# Mutational analysis of a nanobody against a Balneolaceae cupin domain-containing protein

Target, a cupin domain-containing protein from Balneolaceae: MTVKEIKKQLESSKNPVAKAFHIGDHFKVLLFGFKKGMKLEDHKAHHPTKLLVIEGDVIYHQNKKDIRLKQHDEVDIPAEVAHSVGALEDSMILLTQG

Starting binder, a 123-residue nanobody (VHH): EVKLVESGGGLVQPGGSLRLSCAASGGDFEVYDMGWYRQTPGKQRDLVADINFLDGTKYGDSVKGRFTISRDNTKNTVYLQMNSLKPEDTAVYYCARRRFGQPPKEDDEDDYWGQGTQVTVSS

The two are predicted to dock like this:
């Protein structure tokens, strides 16, 4: 129960909580949970990645641009480009890479 | 419990190559940042290479172009391929597991460190 486990761990976490949703030989799917104000700091993905907001409200930052993403919004994250994510509300996002 | 076991260190001549391995045990290997750090006596640990939860990489300036970090999620193992080794690369090399999303320079109580493996580059 990946989403339920993330929400439970968030009750006592100072940081975003991540779990592998599904990992294959050529892809990975991760879930990240956030409380309001939590961030994933600048980092790069090695492969093209897609972010889907399952719940909540996040700011996606890339190349000095901010894009607000609400529930069910999505963004394509190009490989090797620095980006960050900040939660405006309690949020859950799905990241797919492959 | 999380354990990190390094291997692959040893003595090598300048210009040689080594491959370090770090086997991780414990859950959720694929959602953490893994890294290699090195330390010489009397100095602080320096970042050598880092591979994040989305497999993005960072390298210390002195090793860029010579070292390559990679990970194999099916074996819970991270590797450091070290090419064109120089005497100044001599150090104890440590594997670390770090929580993703941390501010760059803050230690976290959830960080885990291996015991270290000696790399010596000498004629």
């Amino acid at each position: 129960m990946t989403v339920k486990e993330i929400k439970k761990q968030l009750e006592s976490s100072k940081n975003p909580v991540a779990k592998a949703f599904h990992i294959g030989d050529h892809f990975k799917v991760l879930l990240f949970g956030f409380k309001k104000g939590m961030k994933l700091e600048d980092h790069k993905a090695h492969h093209p990645t897609k972010l889907l907001v399952i719940e909540g409200d996040v700011i996606y930052h890339q190349n000095k641009k901010d894009i607000r993403l609400k529930q069910h919004d999505e963004v394509d994250i190009p490989a090797e480009v620095a980006h960050s994510v900040g939660a405006l509300e309690d949020s859950m996002i799905l990241l797919t890479q492959g | 419990e999380v354990k990190l076991v390094e291997s692959g260190g040893g003595l090598v001549q300048p210009g040689g190559s080594l491959r370090l391995s770090c086997a991780a045990s414990g859950g959720d290997f694929e959602v953490y940042d893994m890294g290699w750090y090195r330390q010489t006596p009397g100095k602080q640990r320096d970042l050598v290479a880092d591979i994040n939860f989305l497999d993005g990489t960072k390298y210390g300036d002195s090793v860029k172009g010579r070292f390559t970090i990679s990970r194999d999620n099916t074996k819970n193992t991270v590797y450091l391929q070290m090419n064109s080794l120089k005497p100044e690369d001599t150090a104890v090399y440590y594997c670390a597991r770090r929580r993703f999303g941390q501010p760059p320079k803050e230690d976290d109580e959830d960080d885990y460190w291996g015991q270290g493996t000696q790399v010596t580059v000498s004629s």

The target site combined nonpolar strand residues, including Ala18, Ala20, Phe32 and Leu40, with Lys19, Lys28 and the loop from His43 to His46. The binder's CDR1 lay against target Ala18 to Ala20, CDR2 met the loop and Lys28, and CDR3 reached Asn15 and the nonpolar patch.

Numbering is sequential along each chain and follows no antibody scheme. Each effect was derived by comparing computed models, so structures and outcomes alike are predictions rather than measurements. Every variant was made from the best design at that point, called the parent, and mutations were carried forward only where stated.

## F53Y and L54S

In CDR2, Phe53 packed against target Phe32 and His43, and Leu54 against target Ala45 and Gln97. In the F53Y/L54S variant, predicted recognition of the target was poorer than in the parent. Tyr53 hydrogen-bonded to target His43 and Ser54 to target Gln97, but packing against Gln97 disappeared, as did the salt bridge from binder Asp55 to target Lys28. The new polar contacts may not have repaid these losses.

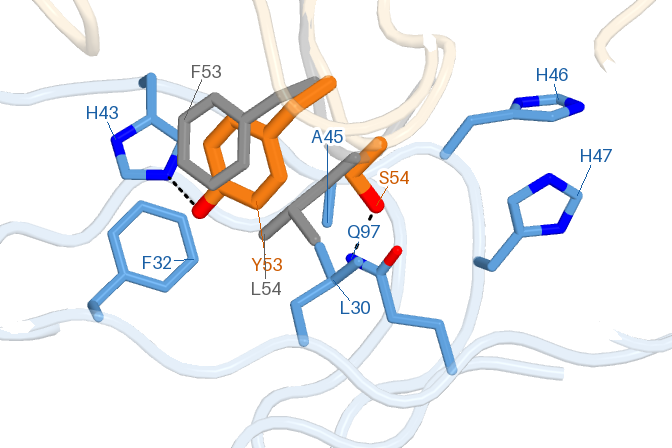
F53Y and L54S, with old side chains in gray, new ones in orange, and target residues including Phe32, His43 and Gln97 in blue. Only one of the repeated predictions is pictured each time, with dashes for its possible hydrogen bonds; the discussion ignores those that don't recur across predictions.

## D28Y and F53A

Asp28 in CDR1 formed a salt bridge with target Lys19, while binder Phe53 rested on target Phe32 and His43. Modelled binding of D28Y/F53A was weaker than the parent's. The nanobody adopted a different pose, with Tyr28 against target Ala18, Phe32 and Leu40, and Ala53 making little contact. The new ring may have taken over the nonpolar surface vacated by Phe53.

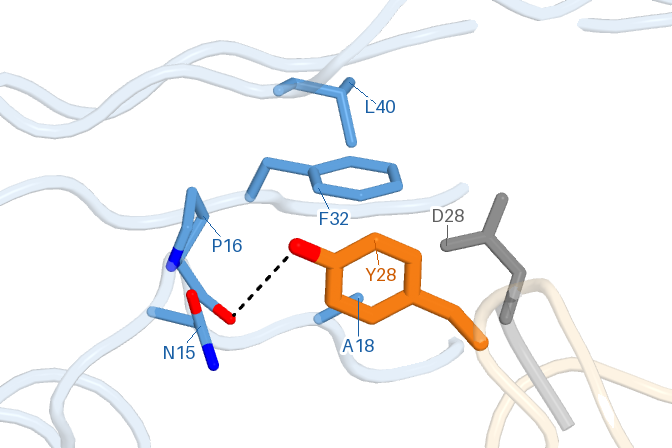
D28Y near target Pro16, Ala18, Phe32 and Leu40, with the parent laid onto the new pose.

## F53M

Binder Phe53, which met the rings of target Phe32 and His43, became methionine. Carrying F53M, the binder was predicted to bind worse than the parent. It could not be placed reliably, suggesting that a flexible nonpolar chain was no substitute for a flat ring.

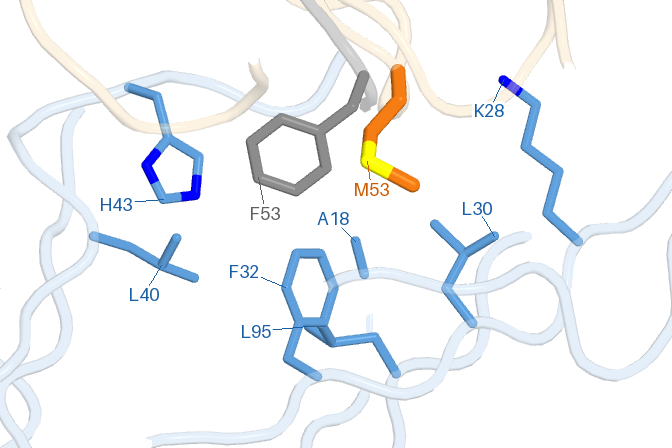
F53M among target Leu30, Phe32, His43 and Leu95.

## R99G

Arg99 in CDR3 lay against target Asn15. When the R99G variant was set against the parent, its computed binding was essentially indistinguishable. Gly99 made no persistent contact, so the arginine had probably contributed little.

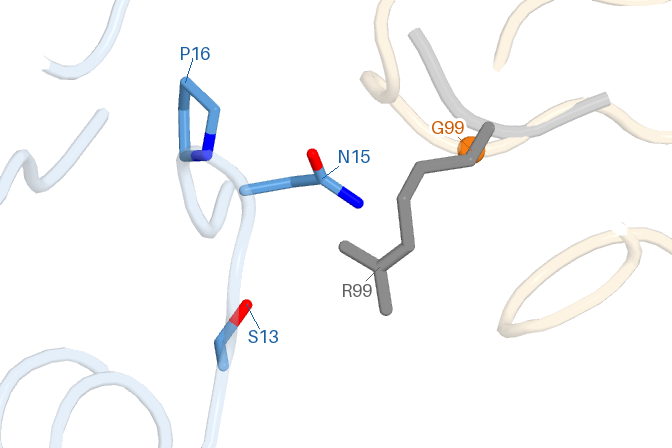
R99G beside target Ser13, Asn15 and Pro16.

## V31I

Val31 in CDR1 sat on target Ala18, Lys19 and Ala20. The V31I variant was expected to bind more weakly than the parent. No well-defined complex emerged, perhaps because the close fit against this strand left no room for an extra carbon.

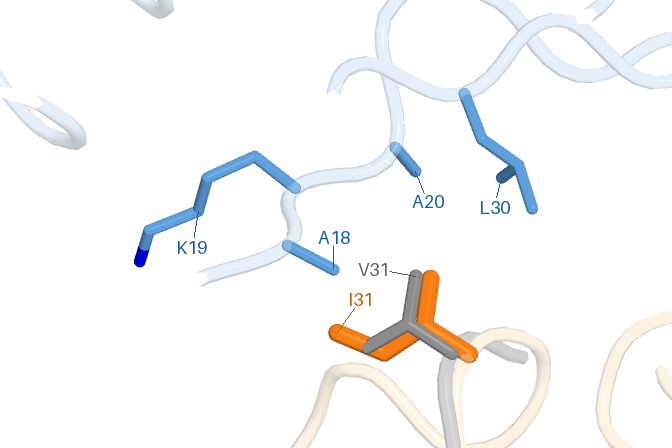
V31I beside target Ala18, Lys19, Ala20 and Leu30.

## F53W and L54A

Besides their side-chain packing, binder Phe53 and Leu54 made backbone hydrogen bonds, the former to target Lys28 and the latter to target His46 and Gln97. For F53W/L54A, expected binding was far weaker than the parent's. The pose was uncertain. The larger indole may have crowded the site while alanine left a gap, but the two effects could not be separated.

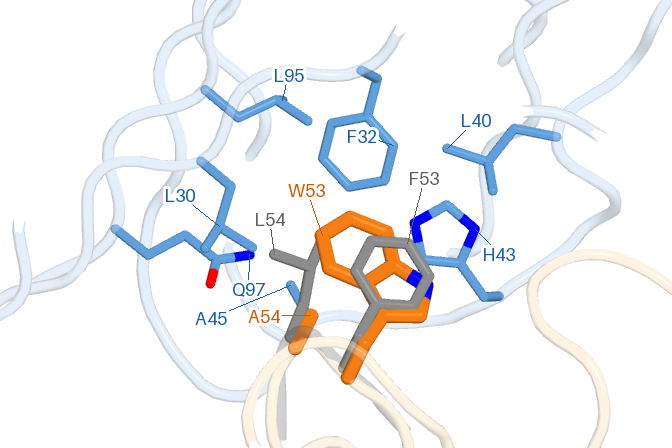
F53W and L54A among target Phe32, His43, Ala45 and Gln97.

## G56E

Gly56 in CDR2 only grazed target Lys44 and His46. In the G56E variant, predicted recognition was much poorer than in the parent. No dependable pose was available to explain this, although a long, charged side chain may have been hard to accommodate beside the target loop.

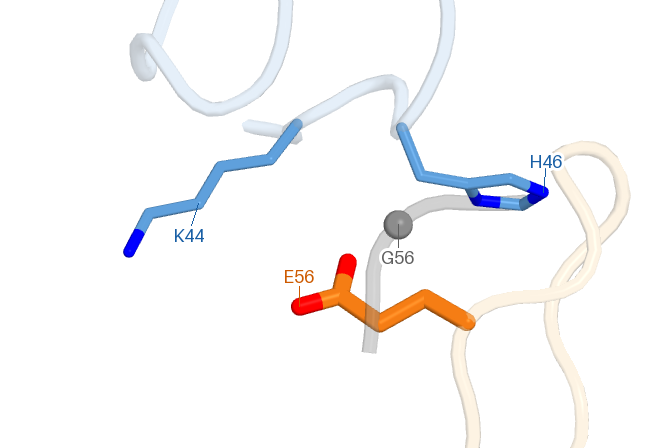
G56E beside target Lys44 and His46.

## D33N and Q102M

Asp33 in CDR1 had no stable target contact, and Gln102 in CDR3 brushed target Glu41. Against the parent, D33N/Q102M was weaker in modelled binding. Its placement was unresolved, and the sparse original contacts did not explain the loss.

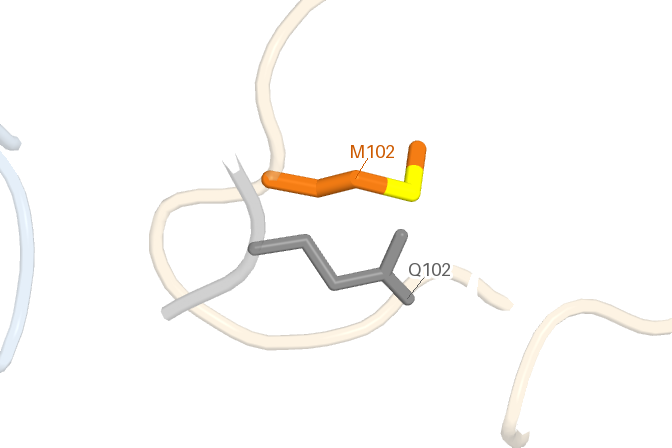
Q102M, with no target residue near enough to draw.

## F53Q

Glutamine replaced binder Phe53, the ring lying against target Phe32 and His43. Carrying F53Q, the binder was predicted to bind far worse than the parent. No reliable pose was found. The loss exceeded that with methionine, consistent with an added cost of burying a polar amide on a largely nonpolar surface.

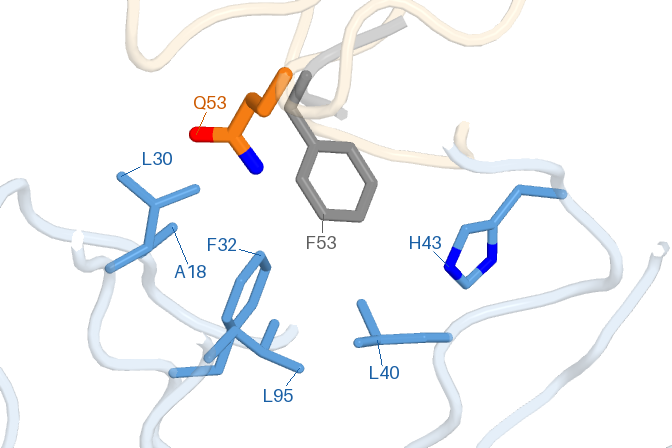
F53Q among target Leu30, Phe32, Leu40 and His43.

## D33N and R99S

Binder Asp33 lacked a steady partner, whereas Arg99 touched target Asn15. Set against the parent, D33N/R99S showed about the same computed binding. Asn33 remained unengaged, and Ser99 kept the Asn15 contact. This again suggested that the arginine was dispensable, and pointed tentatively to Q102M as the cause of the D33N/Q102M loss.

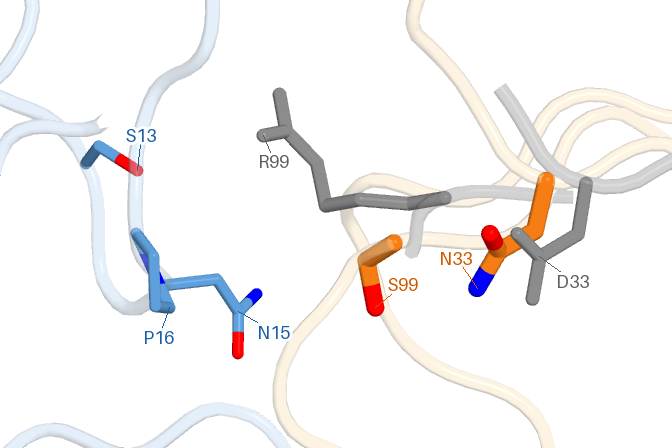
R99S and D33N, with target Ser13, Asn15 and Pro16.

## K105R

Lys105 in CDR3 made no lasting contact with the target. The K105R variant was expected to bind about as tightly as the parent. Arg105 likewise found no partner, as might be anticipated for a charge-preserving mutation outside the interface.

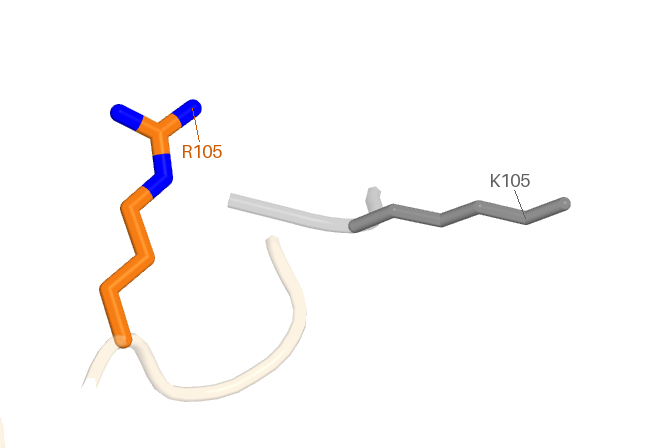
K105R, with the parent laid onto the new pose and no target residue near enough to draw.

## G56S and P103K

Binder Gly56 lightly touched target Lys44 and His46, and Pro103 in CDR3 skimmed target Glu41. For G56S/P103K, expected binding was stronger than the parent's, and both mutations were carried forward.

Ser56 packed against target Lys44 and Ala45 and hydrogen-bonded to target Glu80, while binder Phe53 gained contact with target Leu40. Lys103 had no steady contact. Serine was therefore the likelier contributor, although neither mutation was tested alone. Its small hydroxyl could donate a hydrogen bond to Glu80, whereas the glutamate tried earlier might have been repelled.

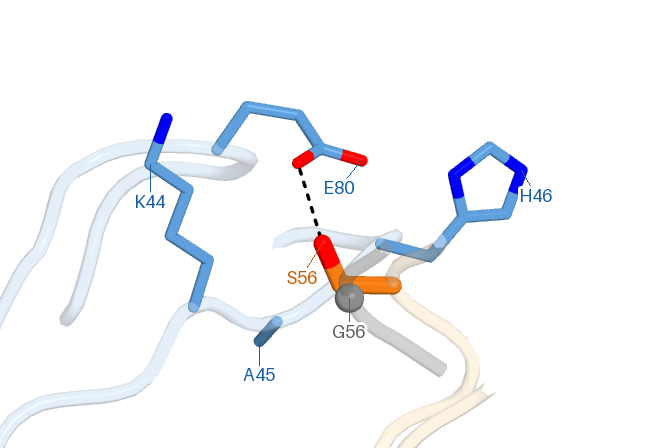
G56S beside target Lys44, Ala45, His46 and Glu80.

## L54I

Binder Leu54 packed against target Ala45 and Gln97, and its backbone paired with that of target His46. In the L54I variant, predicted recognition was far poorer than in the parent. The binder had no well-defined position. Because the two residues are the same size, branching nearer the backbone may have disturbed the fit against the loop.

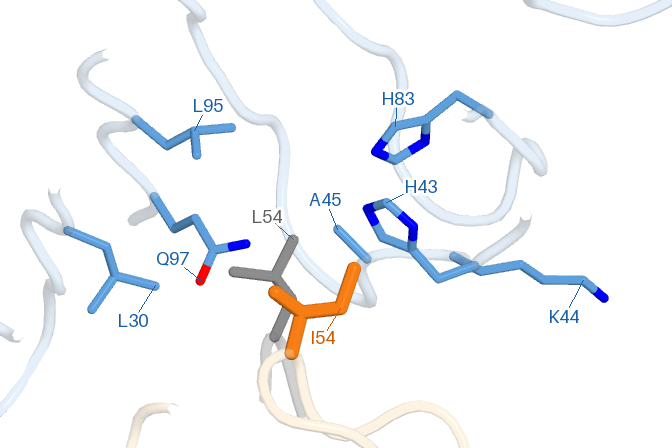
L54I among target His43, Ala45, Leu95 and Gln97.

## F100P

Phe100 in CDR3 covered target Pro16, Val17, Ala18, Phe32 and Leu40. Modelled binding of F100P was stronger than the parent's, and this variant became the new parent.

Pro100 retained only the Phe32 contact, and binder Phe53 lost touch with target Leu40. However, binder Gly101 now formed a backbone-to-backbone hydrogen bond with target Glu41, and binder Gln102 bonded to the backbone of target Lys39. Proline restricts backbone rotation and may have held CDR3 in a shape suited to these bonds, outweighing the lost packing.

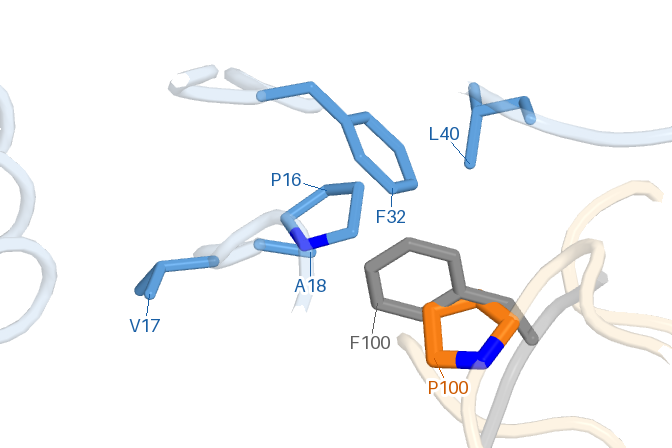
F100P beside target Pro16, Val17, Ala18, Phe32 and Leu40.

## Q102R

In the parent, Gln102 hydrogen-bonded to the backbone of target Lys39. Carrying Q102R, the binder was predicted to bind better than the parent, and the mutation was kept. Arg102 gave up that bond and made only marginal contact with target Glu41. Attraction between opposite charges was plausible, but the contacts alone did not account for the gain.

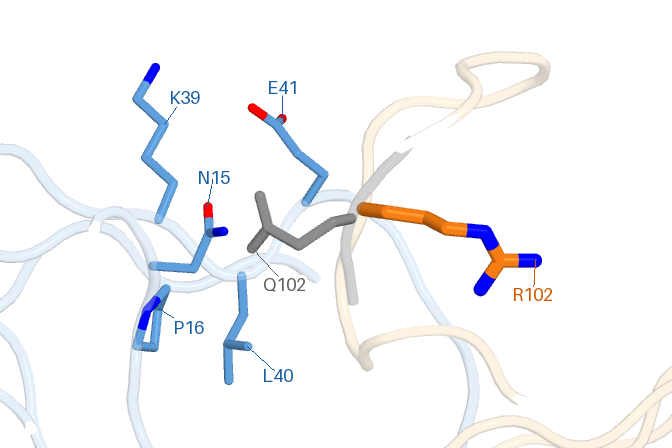
Q102R near target Lys39, Leu40 and Glu41.

## V31W and D55Y

Binder Val31 lay on target Ala18 to Ala20, and Asp55 in CDR2 formed a salt bridge with target Lys28. Set against the parent, V31W/D55Y was far inferior in computed binding. No trustworthy pose resulted. Tryptophan probably crowded the strand, and tyrosine removed the charge needed for the salt bridge; either could have been responsible.

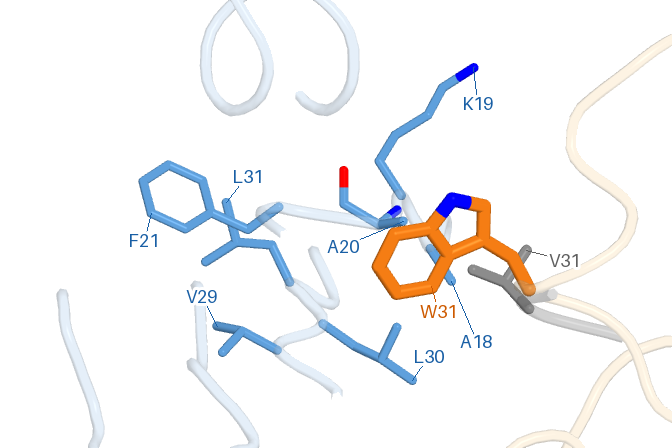
V31W near target Ala18, Lys19, Ala20 and Leu30, with the variant laid onto the parent's pose.

## F53V

In this parent, Phe53 contacted target Leu30, Phe32 and His43. The F53V variant was expected to bind more weakly than the parent. Val53 preserved the backbone hydrogen bond to target Lys28 and the packing against Leu30, but was apparently too short to reach Phe32 and His43.

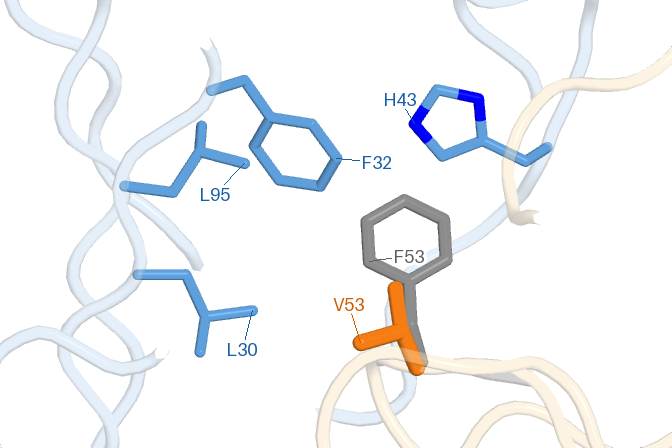
F53V among target Leu30, Phe32, His43 and Leu95.

## D28E and D55K

Binder Asp28 and Asp55 formed salt bridges with target Lys19 and Lys28, respectively. For D28E/D55K, expected binding was much weaker than the parent's. The arrangement of the complex was uncertain. Reversing the charge opposite target Lys28 seemed the likelier cause, although lengthening binder residue 28 could also have contributed.

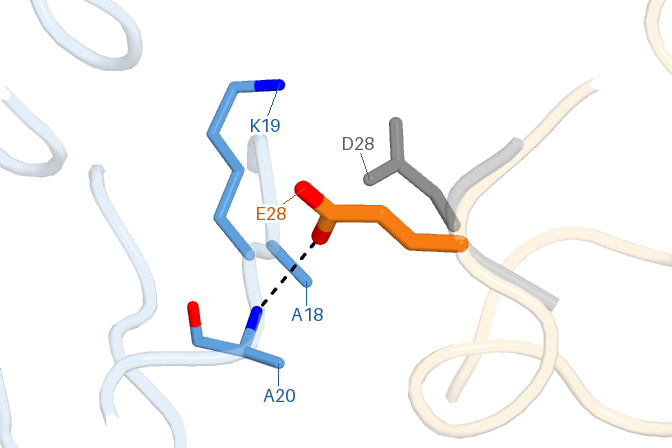
D28E beside target Ala18, Lys19 and Ala20.

## G56S, F100P, Q102R and P103K combined

The best design carried these four mutations and was predicted to bind far better than the starting nanobody. Its confidently modelled interface also included packing of binder Lys103 against target Glu41 and a salt bridge from binder Glu109 to target Lys14.

Final sequence: EVKLVESGGGLVQPGGSLRLSCAASGGDFEVYDMGWYRQTPGKQRDLVADINFLDSTKYGDSVKGRFTISRDNTKNTVYLQMNSLKPEDTAVYYCARRRPGRKPKEDDEDDYWGQGTQVTVSS

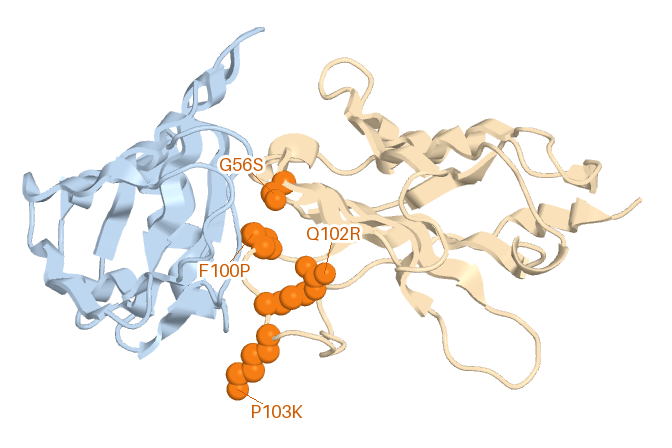
The final complex, with the target in pale blue, the binder in pale orange and side chains that differ from the start as orange spheres.

The predictions favored an interface built around CDR2. Binder position 53 preferred phenylalanine against target Leu30, Phe32 and His43, position 54 preferred leucine against target Ala45 and Gln97, and position 56 appeared to suit a small hydrogen-bond donor facing target Glu80. A compact valine at binder position 31 fitted the Ala18 to Ala20 strand. Aspartates at binder positions 28 and 55 matched the target's lysines, although neither was mutated alone. In CDR3, proline at 100 and arginine at 102 were favored, with the Gly101 backbone bonded to target Glu41, while positions 99 and 105 tolerated the changes tried.

The models argued against smaller, flexible or polar replacements for binder Phe53, isoleucine at 54, added bulk at 31 and glutamate at 56. Less certainly, since these changes came in pairs, they also disfavored larger rings at 53 and loss of the negative charge at 28 or 55.